How does an antibody grip a surface with so little grease on it? This site on a DUF3224 domain-containing protein from Verrucomicrobiota mixes acidic side chains, asparagines, glycines and a lysine with only a few hydrophobic residues. Any polar group buried there gives up water and needs a partner in return.

The target sequence: MNIDLSNPDGQGIFAITAIQHKGQVMTAHMEGKVEGYGLVRLTHDYEHISNVGHDGRSGGTVSGTAEAILDNGGVVSTPHMGTFTRDGGKMTVYFTDYVTNGDFNFVRFEVDLISKSSNVSFWSLK

The starting antibody Fv: VH: EVQLVESGGGLVQPGGSLRLSCAASGFTISKKMMSWVRQAPGKGLEWVATIISKTGVTYYLDSVKGRFTISRDSSKNTLYLQMNSLRAEDTAVYYCAPLGYSPRNYWGQGTLVTVSS VL: DIQMTQSPSSLSASVGDRVTITCKASQNIDGYLAWYQQKPGKAPKTLIYLASQLATGVPSRFSGSGSGTDFTLTISSLQPEDFATYFCLQYYSQPSTFGQGTKVEIK

This is the structural model for those sequences.
Amino acid sequence: MNIDLSNPDGQGIFAITAIQHKGQVMTAHMEGKVEGYGLVRLTHDYEHISNVGHDGRSGGTVSGTAEAILDNGGVVSTPHMGTFTRDGGKMTVYFTDYVTNGDFNFVRFEVDLISKSSNVSFWSLK
Amino acid sequence: EVQLVESGGGLVQPGGSLRLSCAASGFTISKKMMSWVRQAPGKGLEWVATIISKTGVTYYLDSVKGRFTISRDSSKNTLYLQMNSLRAEDTAVYYCAPLGYSPRNYWGQGTLVTVSS
Amino acid sequence: DIQMTQSPSSLSASVGDRVTITCKASQNIDGYLAWYQQKPGKAPKTLIYLASQLATGVPSRFSGSGSGTDFTLTISSLQPEDFATYFCLQYYSQPSTFGQGTKVEIK
């Protein structure tokens, strides 16, 4: 199994519906349609390793959960664990998930904090 | 390299049947939301049917509902369109595609279906 | 069902011109819009997905913008090979729907 980053197995768009800050953690709530998974709602906690990098960049860890309402009305959920980089209002996030339907995915988010949106791509790992 | 190859088109009389195939390589077809799109001579693109990757739920253009069936065979990595009770207005080039959810060109060359007496 | 209205239905332009094609949805489709190019006798080719993302290998003179109901495809400097018909597609909800197309002719 090879991951071709130019050829995701599915994609979607999330709207950021809320952001909260507590210390070094930014919590973001998102919702949107994701190919194959229908309507998805998620919460991500972004914990920064440092406040400022030597060139004004930052990054850290992401954790969270997501729930999807499938096209047949079924519900699945998953934990999210990974890392991110941040350059101003833009973040690149990589994580994996294990979905309650048995799916196992590698996931990339491209987050724009200013426009309050995130593009998602995923690759099936099994 | 991603490739889609449609086949099974041909000349058929009204009321007849055809089964179109779309063989995929370079990706797993059951992981994608897959659609059939048709184009009548000199006309625009028209969506025909979709199958949802995770659930297998299907959707159809109203004018083909009850006559056409979209399906897939994961062991052959192939999408199908069973077309029954064909009408002259079904004459078109038929394409398969994962419509809108891909950064790459997932369009084959299509297969021509001609319905005439 | 969501209706997609493209304008103009056709246009003529010179090499080097900035060309703008619009697509309007009858209801909100967020960013679930794609643009396709089709040359005579050929299969469609994906240009833009998710409203603004360039597909692999598409020249940077193409760009997409918009969200909600109003979307735009822009060719910043028209080239002779850009003679084609352009279609938008919403894939926010099923049934997916195409716009009627815009034919671009090079003078």

Residues are numbered sequentially along each chain. All structures and outcomes here come from computation, and no affinity has been measured. Each round is compared with the parent sequence, the best design so far.

Q: What happens with lysine in place of heavy-chain Ile52 and leucine in place of heavy-chain Thr55? Ile52 rests against the target's Asp71, and Thr55 against its Leu70 and Asn72.

A: Predicted binding is much weaker, and both swaps are dropped. The model finds no reliable pose, so there are no new contacts to interpret. The longer side chains may crowd this loop.

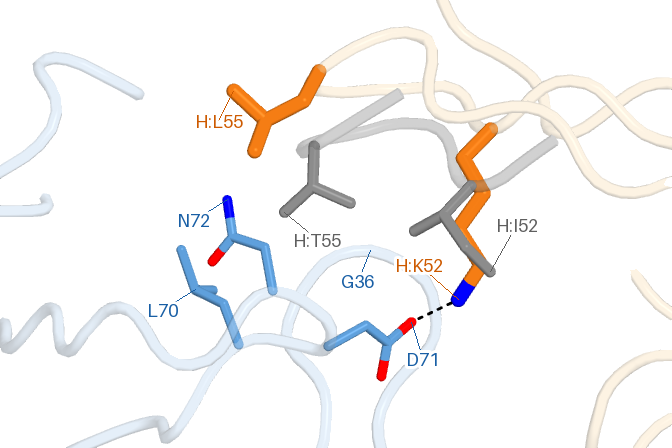
Heavy-chain Lys52 and Leu55 near target Gly36, Leu70, Asp71 and Asn72, with old side chains gray, new ones orange and target residues blue. In every panel, a dashed line is a polar contact in that particular model; only those that persist from model to model count as bonds in the text.

Q: How about phenylalanine in place of heavy-chain Lys31, which touches target Asp9 and Ser124, with tyrosine in place of heavy-chain Ile52, beside target Asp71?

A: Predicted affinity decreases, so the parent sequence stays. Phe31 keeps the same neighbors, while Tyr52 meets target Gly36 and hydrogen-bonds to Asp71. Heavy-chain Thr55 loses touch with target Asn72. Removing a positive charge near Asp9, or adding bulk at 52, could outweigh the new bonding.

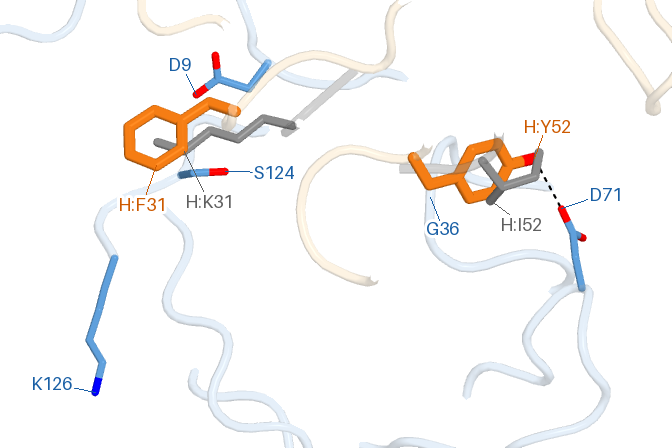
Heavy-chain Phe31 and Tyr52 with target Asp9, Gly36, Asp71 and Ser124.

Q: What about alanine in place of heavy-chain Thr55 and arginine in place of light-chain Tyr92? Thr55 touches target Leu70 and Asn72; Tyr92 lies against target Lys33 and makes a backbone hydrogen bond with it.

A: This design is predicted to bind far more weakly and is discarded. Its pose is too uncertain to read, though arginine might repel Lys33 and alanine might leave a gap.

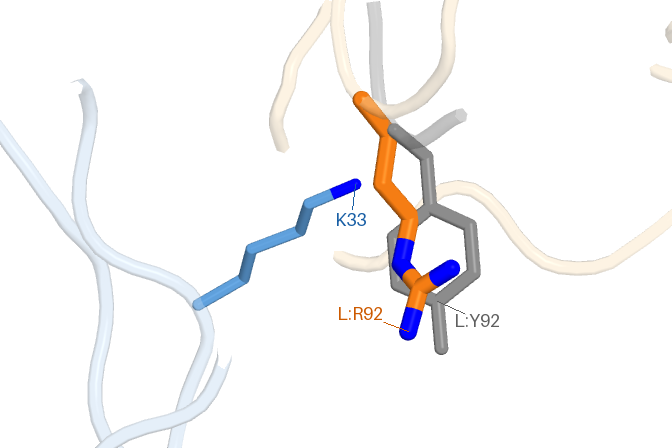
Light-chain Arg92 with target Lys33.

Q: Suppose the heavy chain has tryptophan in place of Lys32 and leucine in place of Arg104? Lys32 hydrogen-bonds to the backbone of target Pro8, while Arg104 forms a salt bridge with target Asp4 and touches Asn7.

A: Predicted affinity falls sharply, and neither swap is kept. No trustworthy pose emerges. Stripping positive, hydrogen-bonding groups from beside this polar target loop is a plausible cause.

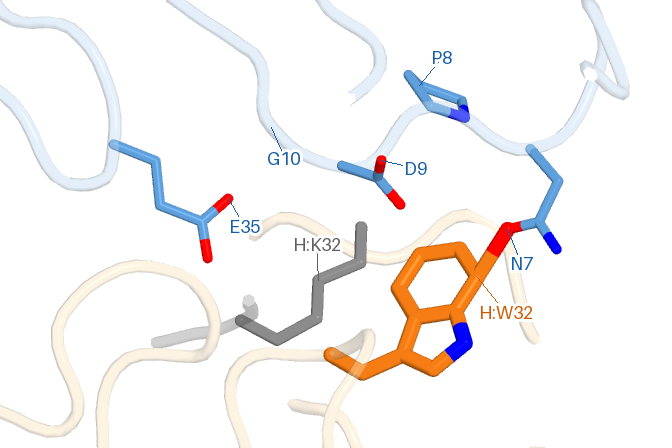
Heavy-chain Trp32 with target Asn7, Pro8, Asp9 and Glu35.

Q: What comes of asparagine in place of heavy-chain Ile52, against target Asp71, and tyrosine in place of light-chain Ser96, which has no lasting target contact?

A: Predicted binding is stronger, and both swaps enter the parent sequence. Asn52 hydrogen-bonds to target Asp71 and the backbone of Gly36, and heavy-chain Thr55 and Tyr59 now bond to Asp71 too. A compact amide seems to suit this polar spot. Tyr96 still makes no steady contact, but an indirect contribution cannot be excluded.

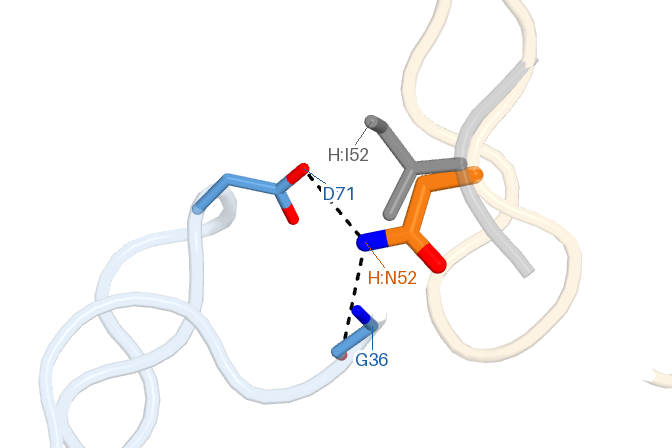
Heavy-chain Asn52 with target Gly36 and Asp71.

Q: What about arginine in place of heavy-chain Tyr106, which hydrogen-bonds to target Asn7, and phenylalanine in place of light-chain Gly31, which only grazes target Ile13?

A: The pair is predicted to bind more weakly and is set aside. Arg106 keeps the bond to Asn7, and Phe31 settles against Ile13, so the contacts do not explain the decline.

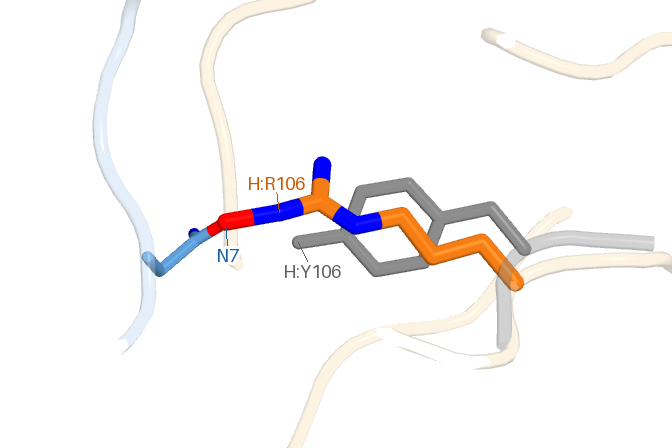
Heavy-chain Arg106 with target Asn7.

Q: How does the design respond to tyrosine in place of heavy-chain Val57 and phenylalanine in place of light-chain Leu50? Val57 touches target Asp71 and Asn72, and Leu50 touches target Ile13.

A: Predicted affinity is essentially unchanged, and the parent sequence stands. Tyr57 has the same partners, while Phe50 spreads across target Gln11, Gly12 and Ile13. There appears to be room for rings here, with no net reward.

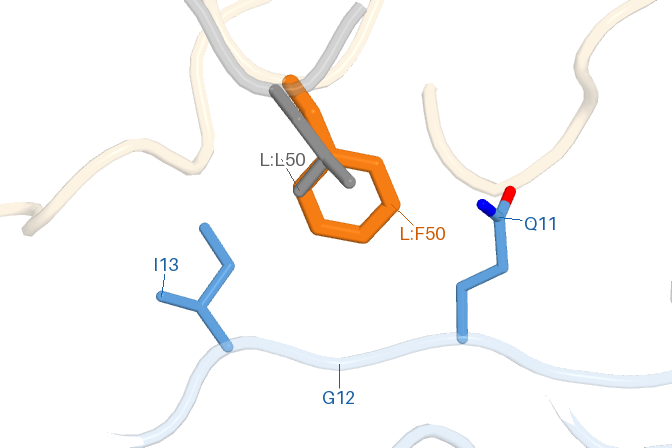
Light-chain Phe50 with target Gln11, Gly12 and Ile13.

Q: What if the heavy chain carries glutamine in place of Asn52 and isoleucine in place of Lys54? Asn52 bonds to target Gly36 and Asp71. Lys54 lies against target Gly36, Tyr37 and Phe122 and forms a salt bridge with Asp103.

A: Predicted binding is weaker, so both are dropped. Gln52 still bonds to Asp71 but loses the Gly36 backbone bond, perhaps because it is too long. Ile54 keeps Gly36 and Tyr37 but gives up Phe122 and the salt bridge. Either swap could be responsible.

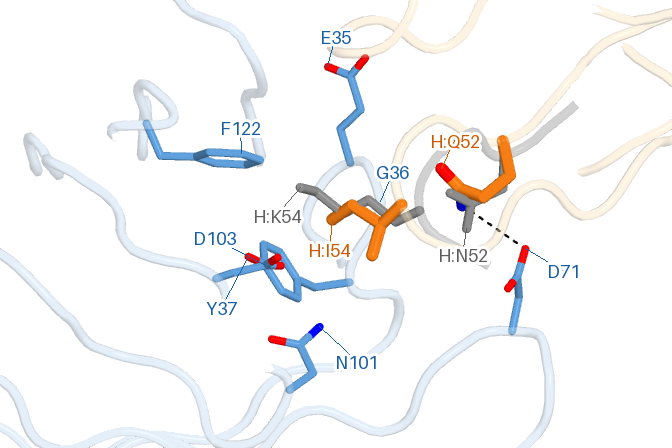
Heavy-chain Gln52 and Ile54 with target Gly36, Tyr37, Asp71, Asp103 and Phe122.

Q: And tryptophan in place of heavy-chain Met33, with leucine in place of heavy-chain Thr55? Met33 touches target Glu35 and Gly36, bonding to Glu35 through its backbone. Thr55 sits against target Leu70, Asp71 and Asn72 and bonds to Asp71.

A: Predicted affinity decreases steeply, leaving the parent sequence in place. The model cannot settle on a pose. Tryptophan may be too bulky, and leucine lacks a hydroxyl for Asp71.

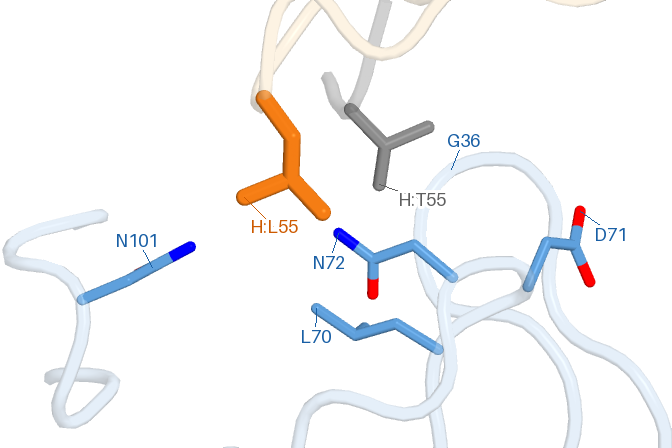
Heavy-chain Leu55 with target Leu70, Asp71 and Asn72.

Q: What follows from aspartate in place of both heavy-chain Met33 and light-chain Tyr92? They rest on target Glu35 and Lys33 respectively, each making a backbone hydrogen bond.

A: The design is predicted to bind more tightly and becomes the parent sequence. Both backbone bonds survive, Asp92 forms a salt bridge with target Lys33, and heavy-chain Tyr101 reaches target Gln11. Asp33, however, puts a negative charge near Glu35. The salt bridge is the likelier benefit, although the swaps were never tested separately.

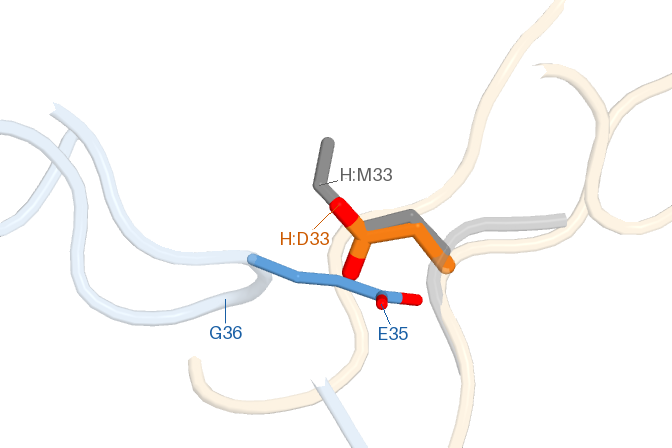
Heavy-chain Asp33 with target Glu35 and Gly36.

Q: What about histidine in place of both heavy-chain Asp33, beside target Glu35, and light-chain Gln53, which just brushes target Asn119?

A: Predicted binding weakens, and neither histidine stays. His33 keeps the backbone bond without the like-charge pairing, and His53 hydrogen-bonds to Asn119. Heavy-chain Lys32 and Arg104 gain bonds to target Asn7 and Ser6, while heavy-chain Tyr101 loses target Gln11. These mostly favorable contacts leave the result unexplained.

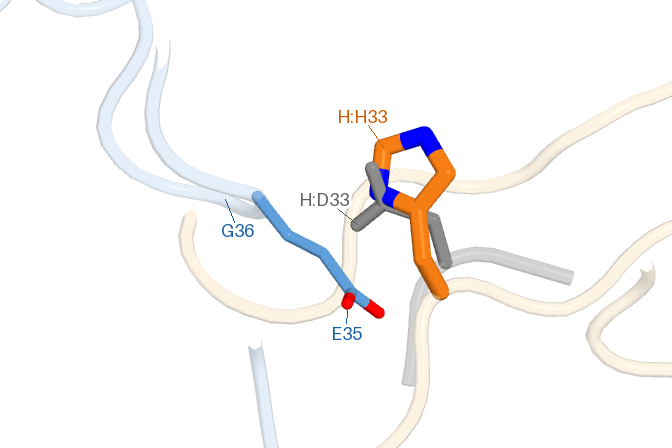
Heavy-chain His33 with target Glu35 and Gly36.

Q: How does the heavy chain fare with arginine in place of Asp33 and tyrosine in place of Lys54? Asp33 bonds to target Glu35 through its backbone, and Lys54 pairs with target Asp103 while touching Gly36, Tyr37 and Phe122.

A: It is predicted to bind much more weakly, and the swaps are discarded. Arg33 leaves Glu35 for a salt bridge with target Asp71, and Tyr54 trades the lysine's contacts for a hydrogen bond to target Asn101. Heavy-chain Asn52 loses Gly36, suggesting that the larger side chains unsettle the surrounding network.

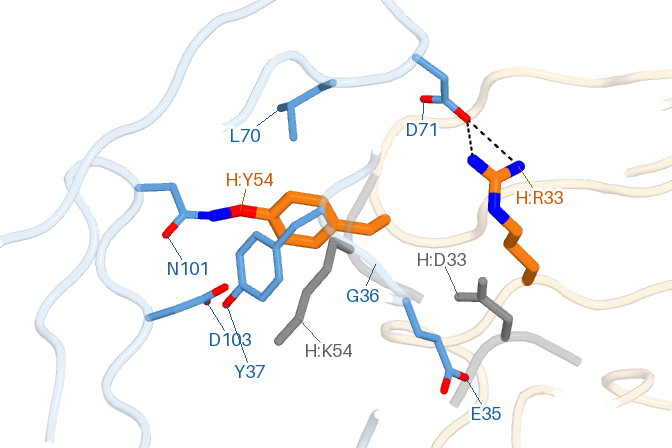
Heavy-chain Arg33 and Tyr54 with target Glu35, Asp71, Asn101 and Asp103.

Q: What happens with arginine in place of heavy-chain Thr55 and serine in place of heavy-chain Arg104? Thr55 bonds to target Asp71 and touches Leu70 and Asn72; Arg104 pairs with target Asp4 and touches Asn7.

A: Predicted affinity drops a long way, so the parent sequence is retained. Arg55 forms a salt bridge with Asp71 and bonds to the target's Gly36 backbone, but heavy-chain Asn52 loses Asp71, and Ser104 holds no steady contact. Arginine may displace a useful neighbor, and losing the Asp4 pairing may add to the cost.

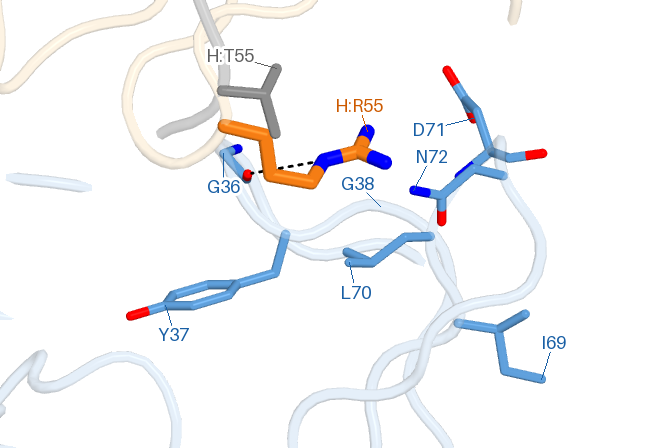
Heavy-chain Arg55 with target Gly36, Leu70, Asp71 and Asn72.

Q: What about phenylalanine in place of light-chain Tyr49 and Tyr91? Tyr49, a framework residue, rests on target Gln11, while Tyr91 has no consistent target contact.

A: Predicted affinity increases, and both swaps are carried forward. Phe49 stays on Gln11, and Phe91 remains without a steady contact. Heavy-chain Tyr101 gains target Gly12 and Val34, and light-chain Leu50 gains Gly12. Removing the hydroxyls may let these neighbors sit closer.

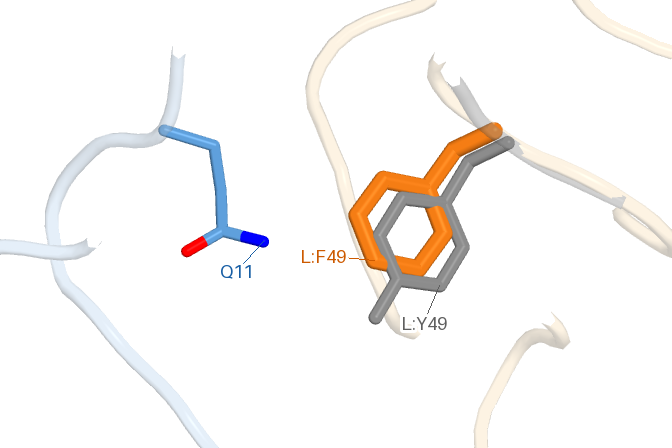
Light-chain Phe49 with target Gln11.

That design is the best overall and is predicted, with a confident interface, to bind far more tightly than the start. It carries heavy-chain Asp33 and Asn52, and light-chain Phe49, Phe91, Asp92 and Tyr96.

The final sequence: VH: EVQLVESGGGLVQPGGSLRLSCAASGFTISKKDMSWVRQAPGKGLEWVATINSKTGVTYYLDSVKGRFTISRDSSKNTLYLQMNSLRAEDTAVYYCAPLGYSPRNYWGQGTLVTVSS VL: DIQMTQSPSSLSASVGDRVTITCKASQNIDGYLAWYQQKPGKAPKTLIFLASQLATGVPSRFSGSGSGTDFTLTISSLQPEDFATYFCLQFDSQPYTFGQGTKVEIK

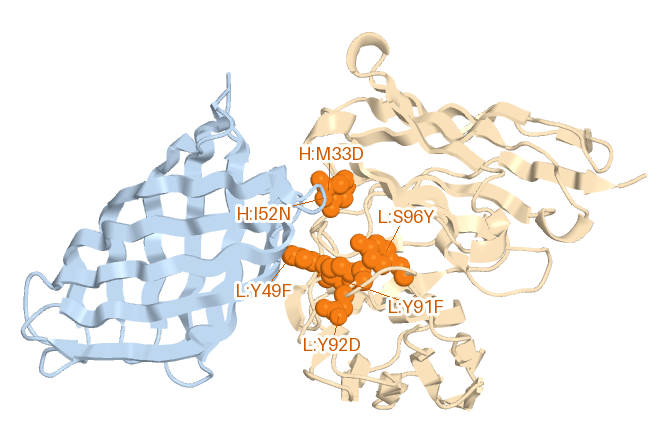
The whole final complex, with the target pale blue, the antibody pale orange and side chains that differ from the start as orange spheres.

So what does this target want? Because the swaps came in pairs, individual preferences are inferences. The predictions favor compact polar side chains around target Asp71: heavy-chain Asn52, which also reaches the Gly36 backbone, and Thr55, supported by Tyr59. They favor opposite charges, with heavy-chain Lys54 at target Asp103, heavy-chain Lys31 at target Asp9 and light-chain Asp92 at target Lys33. Heavy-chain position 33 bonds to target Glu35 through its backbone and seems best kept small, even when acidic.

Along target Gln11 to Ile13, the favored partners are aromatic or hydrophobic: heavy-chain Tyr101 and light-chain Tyr32, Phe49 and Leu50. Heavy-chain Lys32 and Tyr106 supply hydrogen bonds to the target's Asn7 to Asp9 stretch. Heavy-chain Arg104 also looks worth keeping, although its salt bridge is absent from the final model.

The predictions argue against bulk at heavy-chain positions 33 and 52, replacing heavy-chain Lys54 or Thr55, a positive charge facing target Lys33, and new salt bridges that cost a neighbor its hydrogen bonds.